# Shaping a minibinder against an inorganic diphosphatase

A protein surface that mixes acidic, amide and nonpolar side chains poses a problem of matching. A binder must cover the greasy parts while supplying partners for the polar groups it takes away from water. Here a helical minibinder of 67 residues faces such a site on the inorganic diphosphatase of Adhaeribacter aerolatus. All structures and outcomes are computational predictions, and none is measured by experiment.

Target sequence: MVAGCKTDYQHLPTFSEQKQLQVVILTPAGSNHPQAYDAQKKTFVNMQDAGLPASIKFLPAPANLGFIPSTALKNAETAESYPLQALVLAESVATGTVVEVIPIGTLTLQIADETNYVIVTIPAKPSEQVVAAATLAELKTKYPAAKEIIQQWFLHHNPNQKARLGGWHDEKYTEDLIRRWLE

Starting binder: NREERAVEKFAALARRLAEKYSSGVVFRLMREYMLEILNNLGNRGERRRLRRRLRRILRRALREARR

The predicted pose of the binder on its target:
């Protein structure tokens, strides 16, 4: 490694040394400035700077958006791939922070006849948890309003998507999804 | 016509972005513009055809930028 080398966030381990799932934060909670990660240049990119203002005409993100490193969900039609998307239910966390998480479920959406996945997680550290629900069942029973807020945000935050609800899926589905798309 | 103008603008932007960003970022950025075009110009049957056309243009722009 040469001084000034940038971290390769896309190829960080999917699981930490403590065997906890990791998420790289792209867009902090409350931000209306969506971020992407350019894995070749190893830099975080503000999507608005690309000449297509991606200003959301809806509420800012209700929690932190990121990706699961060393995963690659493949689009069969294009052969393009991108990491699995995750939501981390916590206070705002800066872009590029790596958070250890507990996956509690998967929200699926139908957008342009394609299934899109959001892996919903909480921080592994109890002191960082704002929603003390480690399973989908707990989220449904203890925090039904949080589940509904998450769902409605993803359905409506981008008017061009015309998203339809696919469903909510439990921890087992979520584990299988992550395993399927491990690099 | 309106489709050809939209396609030309799409292609020009794809080429510009492909020179600056890697393919993953370009695909993510151009997906938003593609959805806008499909919503404004395509009915259900035409949306599938137009989507394929736009994806081909995007792939070409990315291949050319690697050269």
């Amino acid at each position: 490694m040469v001084a000034g080398c940038k971290t390769d966030y896309q190829h960080l381990p999917t699981f930490s040394e403590q065997k906890q799932l990791q998420v790289v934060i792209l867009t902090p909670a409350g931000s209306n400035h969506p971020q992407a990660y350019d894995a070749q240049k190893k830099t975080f990119v503000n999507m608005q700077d690309a000449g297509l203002p991606a200003s959301i005409k809806f509420l800012p993100a209700p929690a932190n958006l990121g990706f699961i490193p060393s995963t690659a969900l493949k689009n069969a039609e294009t052969a393009e791939s991108y990491p699995l998307q995750a939501l981390v239910l916590a206070e705002s966390v800066a872009t590029g922070t790596v958070v250890e998480v507990i996956p509690i479920g998967t929200l699926t959406l139908q957008i342009a006849d394609e299934t899109n996945y959001v892996i919903v997680t909480i921080p592994a550290k109890p002191s960082e948890q704002v929603v003390a629900a480690a399973t989908l069942a707990e989220l449904k029973t203890k925090y039904p309003a949080a589940k509904e807020i998450i769902q409605q945000w993803f359905l409506h935050h981008n008017p061009n998507q015309k998203a339809r609800l696919g469903g909510w899926h439990d921890e087992k589905y979520t584990e299988d999804l992550i395993r399927r798309w491990l690099e | 016509n309106r489709e050809e103008r939209a396609v030309e603008k799409f292609a020009a932007l794809a080429r510009r972005l492909a020179e600056k960003y890697s393919s993953g970022v370009v695909f993510r950025l151009m997906r938003e513009y593609m959805l806008e075009i499909l919503n404004n110009l395509g009915n259900r049957g035409e949306r599938r055809r137009l989507r394929r056309r736009l994806r081909r243009i995007l792939r070409r722009a990315l291949r050319e930028a690697r050269r």

Each step alters the working design, the best found up to that point, and is judged against it. Residues belong to the binder unless identified as the target's.

## Step 1: Arg28His and Arg31Tyr

In helix 2, Arg28 lies against target Ala36 and Met47, while Arg31 grazes target Asn116. The modelled interaction gets weaker, and the changes are dropped. The variant cannot be placed reliably, so any explanation is tentative, but rings may fit less easily than flexible arginines.

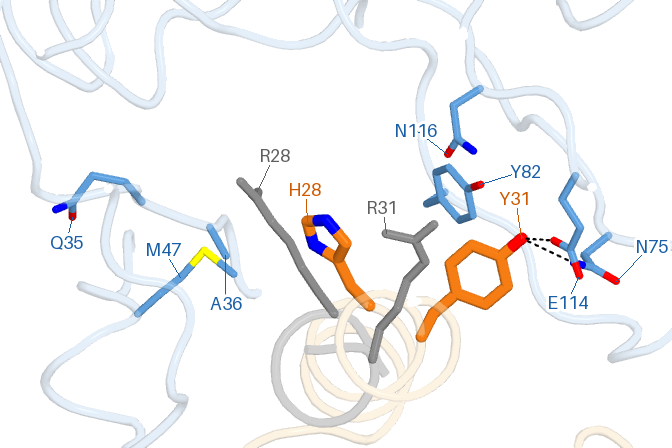
Arg31Tyr and Arg28His near target Ala36, Met47 and Asn116, with old side chains in gray, new ones in orange and target residues in blue. These views use one predicted model apiece and draw its polar contacts as dashes; the text counts only contacts that most of the models share.

## Step 2: Ser22Leu and Leu35Lys

Ser22, in the loop before helix 2, hydrogen-bonds to target Asp38 through both backbone and side chain and touches target Gln40. Leu35, in helix 2, rests on target Gln161. Predicted affinity falls sharply, and the starting design stays. No dependable binding arrangement emerges. Losing the serine hydroxyl or putting a charge at a packing position could each be responsible.

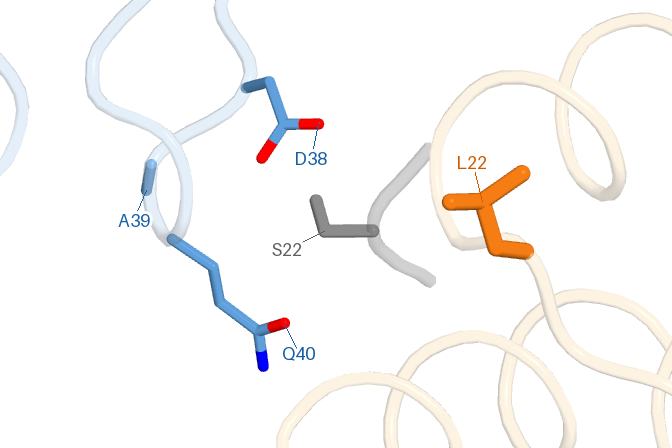
Ser22Leu beside target Asp38 and Gln40, with the variant laid onto the earlier pose.

## Step 3: Leu29Met and Glu32Gln

Both positions are in helix 2, where Leu29 contacts target Met47 and Ala50 and Glu32 just reaches target Gln161. The variant is a better predicted binder and becomes the working design.

Met29 lies against target Met47 and Gln48, and Gln32 makes a backbone hydrogen bond to target Gln161. Leu13 takes over contact with target Ala50 from Leu17 and Tyr21. Methionine's flexibility may improve the fit, and a neutral amide may be easier to bury than a carboxylate, though their contributions cannot be separated.

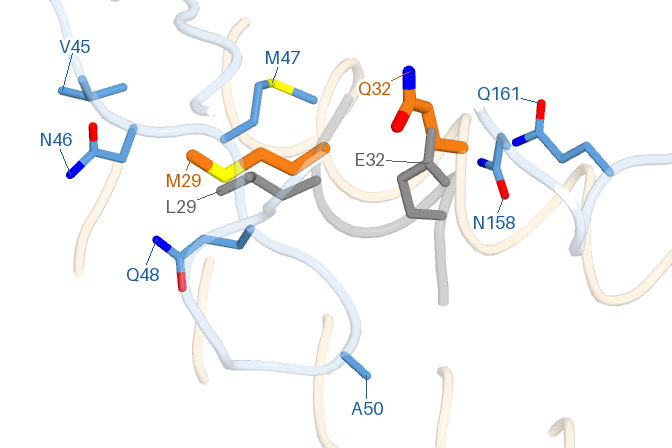
Leu29Met and Glu32Gln with target Met47, Gln48 and Gln161.

## Step 4: Leu13Lys and Met29Thr

Leu13, in helix 1, covers target Ala50, and Met29 meets target Met47 and Gln48. Replacing them is predicted to diminish binding greatly, so both are kept. The variant's placement is uncertain. A charged lysine and a short threonine are probably poor substitutes for two nonpolar contacts.

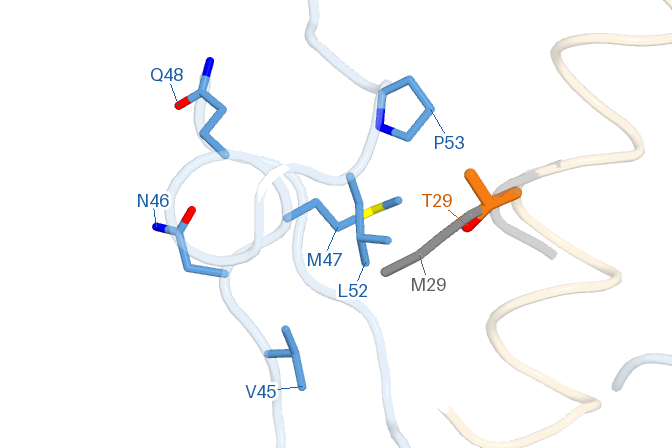
Met29Thr near target Met47, Gln48 and Leu52.

## Step 5: Lys20Tyr and Phe27His

Lys20, at the end of helix 1, forms a backbone hydrogen bond with target Lys41. Phe27, in helix 2, leans on target Glu80. The modelled interaction gets much weaker, and the pair is discarded. No trustworthy complex is obtained, and the old contacts do not reveal why.

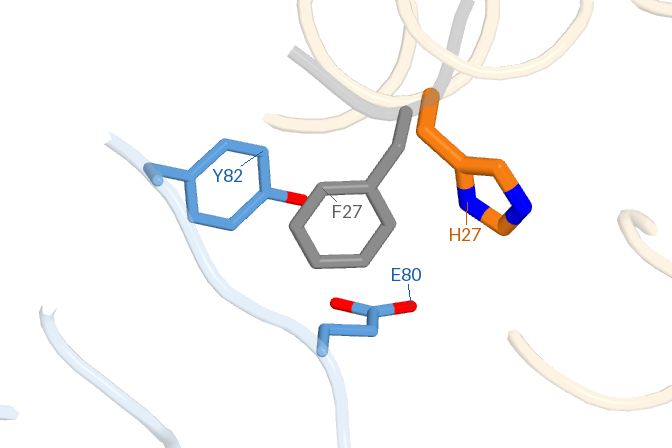
Phe27His beside target Glu80 and Tyr82.

## Step 6: Leu13Arg and Arg47Glu

Leu13 touches target Ala50, while Arg47, in helix 3, forms a salt bridge with target Asp113. The result is a far poorer predicted binder and is set aside. Its position on the target is unresolved. Glu47 would be expected to repel the aspartate, and a charge at position 13 may also be costly.

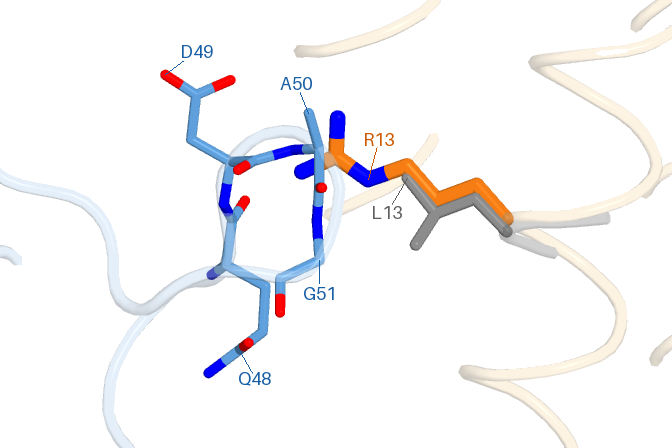
Leu13Arg near target Ala50 and Gly51, with the variant superimposed on the earlier pose.

## Step 7: Val25Ile and Arg51Tyr

Val25, in helix 2, sits against target Asp38, and Arg51, in helix 3, pairs with target Glu114. Predicted affinity falls steeply, leaving the working design unchanged. The model settles on no convincing orientation. Crowding by isoleucine and loss of the salt bridge are both possible causes.

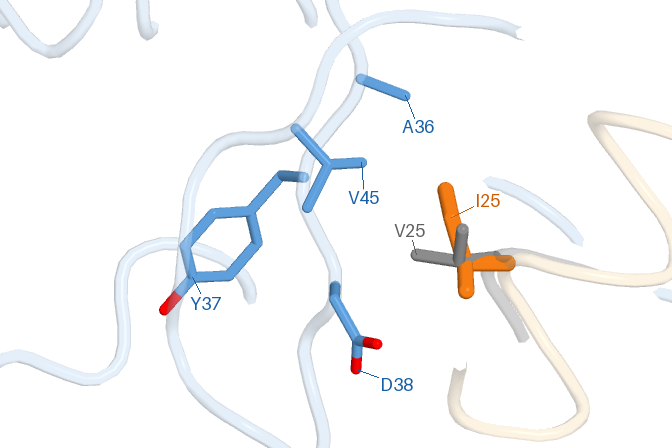
Val25Ile among target Tyr37, Asp38 and Val45.

## Step 8: Arg31Tyr and Arg51Tyr

Both arginines now form salt bridges with target Glu114, and Arg31 also contacts target Tyr82 and Asn116. Predicted binding stays about the same, and the arginines are retained.

Tyr31 only skims the surface, but Tyr51 hydrogen-bonds to target Glu114, and Gln32 gains a hydrogen bond to target Asn158. Such contacts may offset the lost charge pairs. Since the tyrosines are tolerated together, suspicion shifts toward Val25Ile in step 7 and, less securely, Arg28His in step 1.

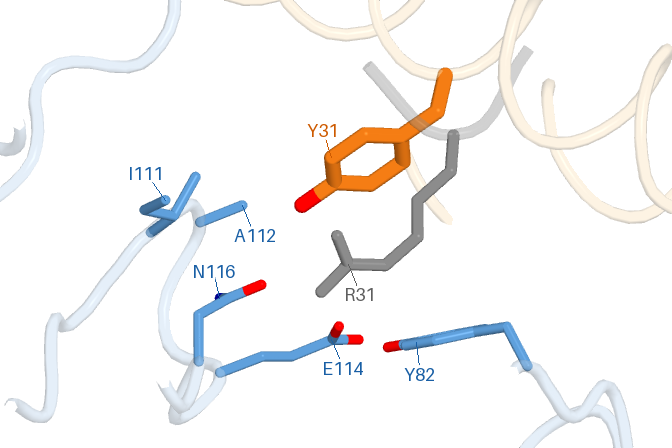
Arg31Tyr near target Tyr82, Glu114 and Asn116.

## Step 9: Phe27Ala and Met34Arg

Phe27 rests on target Glu80, whereas Met34, further along helix 2, has no lasting contact. Together the changes are predicted to boost binding, and both are carried forward.

Ala27 makes no steady contact, while Arg34 forms salt bridges with target Glu80 and Glu114. Arg31 switches from target Glu114 to Glu80, and Arg28 moves onto target Tyr82. Removing the ring may open room for arginines to reach this acidic patch, although neither change is tested alone.

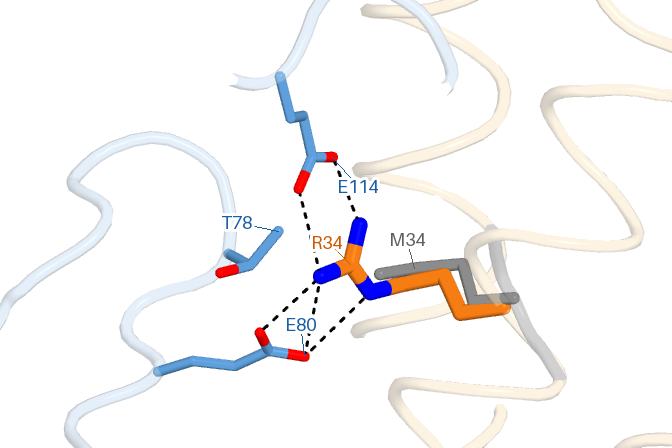
Met34Arg with target Thr78, Glu80 and Glu114.

## Step 10: Tyr21Ser and Arg59Tyr

Loop residue Tyr21 covers target Val45 and hydrogen-bonds to target Gln48. Arg59, in helix 3, brushes target Ala79. The modelled interaction gets far weaker, and neither change is adopted.

Ser21 only grazes target Asp38 and Lys41, and Tyr59 remains peripheral. The likelier cause is that serine is too short to replace the ring's contacts.

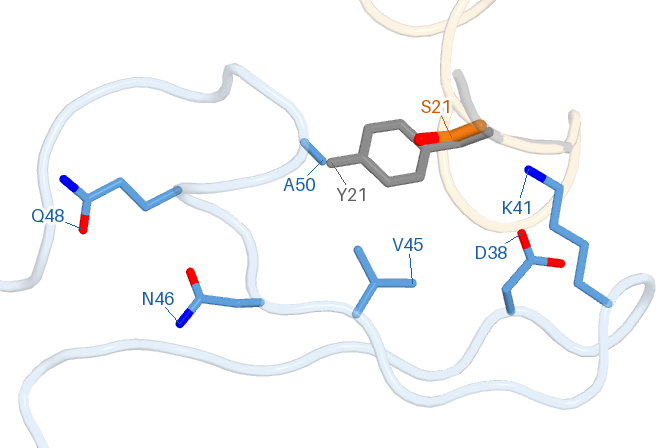
Tyr21Ser near target Asp38, Lys41, Val45 and Gln48.

## Step 11: Leu13Arg and Arg34Met

Leu13 lies on target Ala50, and Arg34 bridges target Glu80 and Glu114. Predicted affinity falls a long way, so both stay. No reliable complex forms in the model. Methionine cannot make salt bridges, but Leu13Arg also featured in step 6, so the blame may be shared.

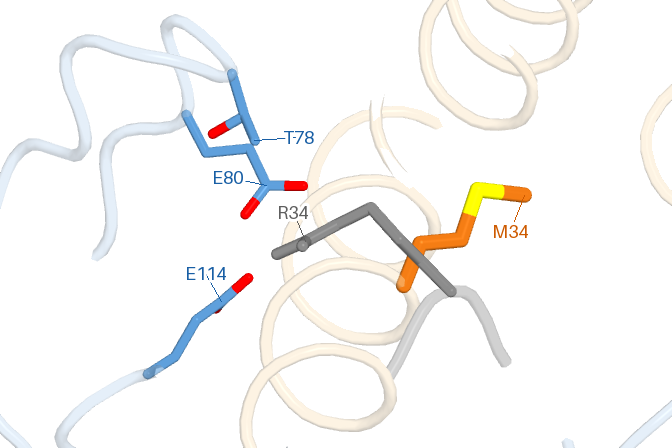
Arg34Met near target Glu80 and Glu114, with the variant overlaid on the earlier pose.

## Step 12: Val25Tyr, Glu36Gln, Leu38Arg and Arg44His

In helix 2, Val25 contacts target Asp38, Glu36 contacts target Asn160, and Leu38 lightly touches target Ala112 and Glu114. Arg44, in helix 3, pairs with target Asp113. This combination is a much poorer predicted binder and is rejected. Its docking is uncertain, and four changes obscure the cause, though a larger residue at position 25 is again a suspect.

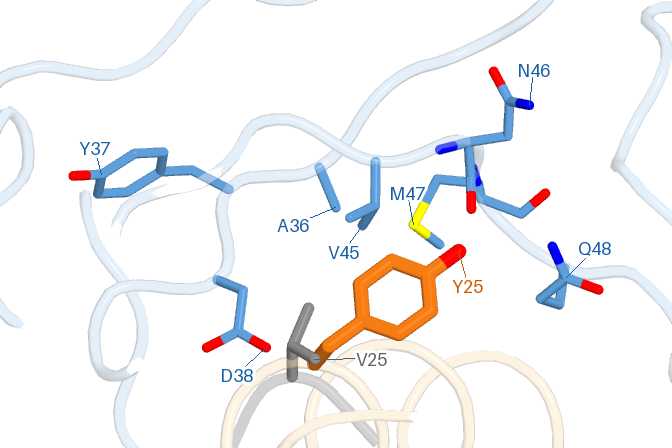
Val25Tyr near target Tyr37, Asp38 and Val45, with the variant laid onto the earlier pose.

## Step 13: Leu38Asn and Arg44Tyr

Leu38 skirts target Ala112 and Glu114, while Arg44 holds its salt bridge to target Asp113. The changes are predicted to diminish binding markedly and are not kept.

Asn38 scarcely reaches target Ala112, and Tyr44 finds no stable partner. The lost charge pair may matter, as may asparagine's weak tendency to form helices.

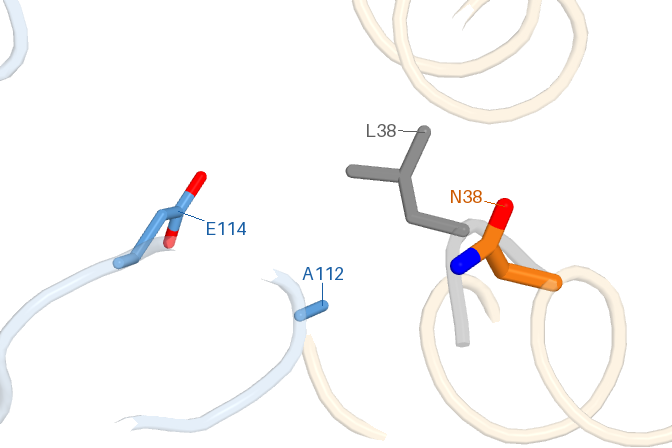
Leu38Asn beside target Ala112 and Glu114.

## Step 14: Gly24Asn, Arg28Gln, Glu36Asn and Asn39Ser

All four positions lie in helix 2. Gly24 has no regular partner, while Arg28, Glu36 and Asn39 touch target Tyr82, Asn160 and Lys162, respectively. Predicted affinity rises, and this becomes the working design.

Asn24 lightly meets the target around Asp38, and Gln28 keeps the contact with target Tyr82. Asn36 adds a hydrogen bond to target Gln161, and Ser39 adds one to the backbone of target Lys162. Arg31 also regains target Glu114. Short, neutral polar groups seem to suit the amide-rich target loop, but the gain belongs to the set as a whole.

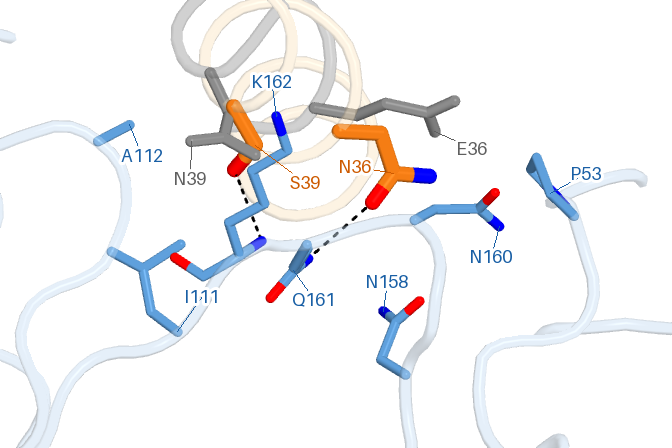
Asn39Ser and Glu36Asn with target Asn160, Gln161 and Lys162.

## Step 15: Tyr21Phe and Ser22Tyr

Tyr21 now covers target Val45 and Ala50, and Ser22 retains its hydrogen bonds to target Asp38. The modelled interaction gets much weaker, so the loop is left as it was.

The binder shifts, neither new residue holds a contact, and neighboring Leu17, Lys20 and Val25 lose contacts too. A bulky ring at position 22 may dislodge the loop, though the missing hydroxyl at position 21 could contribute.

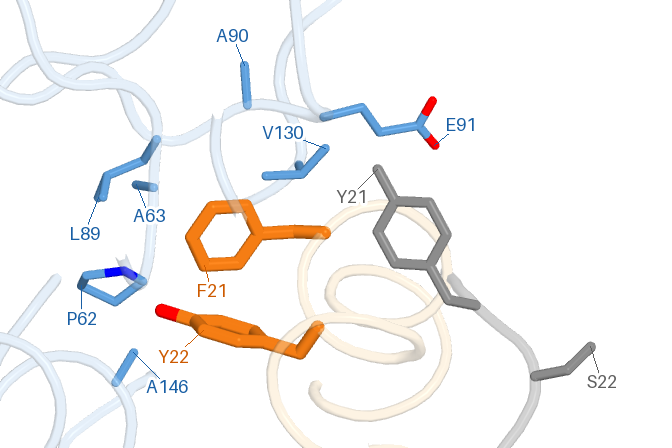
Tyr21Phe and Ser22Tyr, with the old binder laid onto the new pose and target Pro62, Leu89 and Glu91 among the residues drawn.

## Step 16: Ser22Phe and Leu35Val

Ser22 bonds to target Asp38, and Leu35 nestles against target Ile111, Glu114 and Gln161. The variant is a far poorer predicted binder and is abandoned. It has no well-defined placement. Phenylalanine lacks the serine's hydroxyl, and valine may be too short to fill the leucine's space.

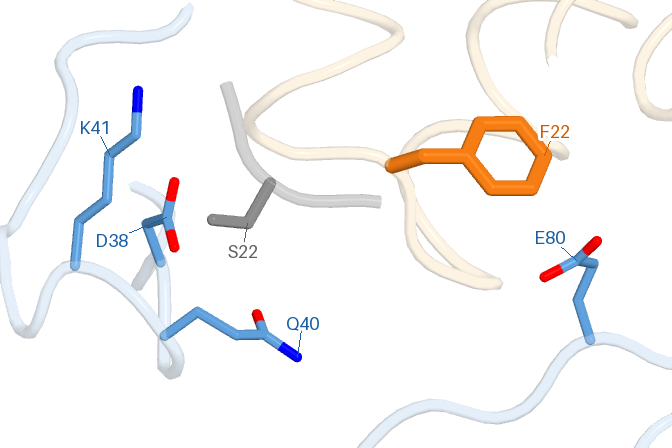
Ser22Phe near target Asp38 and Gln40, with the variant superimposed on the earlier pose.

## Step 17: Tyr21Trp and Ser22Ala

Tyr21 rests on target Val45 and Ala50, next to the bonds between Ser22 and target Asp38. Predicted affinity falls heavily, and the working design stands. Again the complex is uncertain. Alanine adds no bulk, which points to the hydroxyl as a common factor at position 22, although tryptophan may itself be too large.

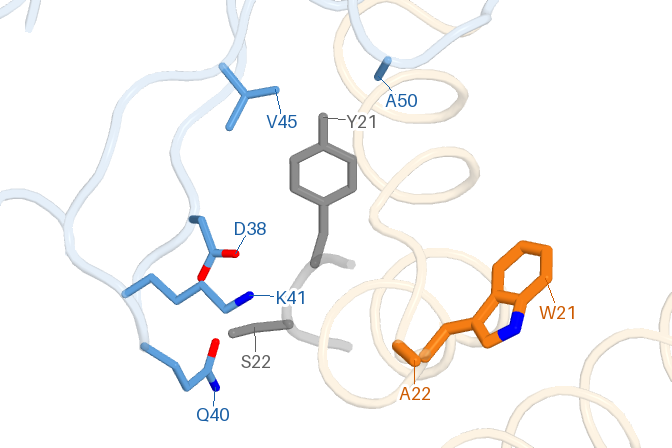
Tyr21Trp and Ser22Ala near target Asp38, Val45 and Ala50, with the variant overlaid on the earlier pose.

## The resulting design

The best design comes from step 14 and includes the changes of steps 3 and 9. It is a far better predicted binder than the starting design, with a confidently modelled interface.

Final binder: NREERAVEKFAALARRLAEKYSSNVVAQMMRQYRLNILSNLGNRGERRRLRRRLRRILRRALREARR

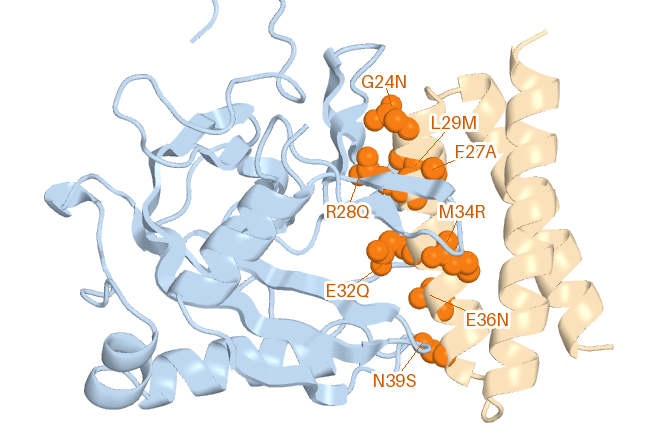
The final complex, with the target in pale blue, the binder in pale orange and side chains that differ from the start as orange spheres.

## What the target wants

The predictions favor nonpolar cover for the target's Val45, Met47, Ala50 and Leu52, supplied by Leu17, Tyr21 and Met29. Beside this patch, they favor a small hydrogen-bonding residue, Ser22, and a compact Val25 at target Asp38.

Positive charge is preferred along the acidic stretch. Arg31, Arg34 and Arg51 pair with target Glu114, Arg47 with target Asp113, and Arg51 also with target Glu77, although tyrosines at 31 and 51 together are tolerated in an earlier design. The target loop from Asn160 to Lys162 suits the neutral polar Gln32, Asn36 and Ser39, with Leu35 packed alongside against target Ile111.

The predictions argue against replacing Tyr21, Ser22 or Leu35, enlarging Val25, shortening Met29 to threonine, charging position 13, or removing the arginines near target Asp113. Because every change is made alongside others, these are inferences from combinations and not measured effects of single residues.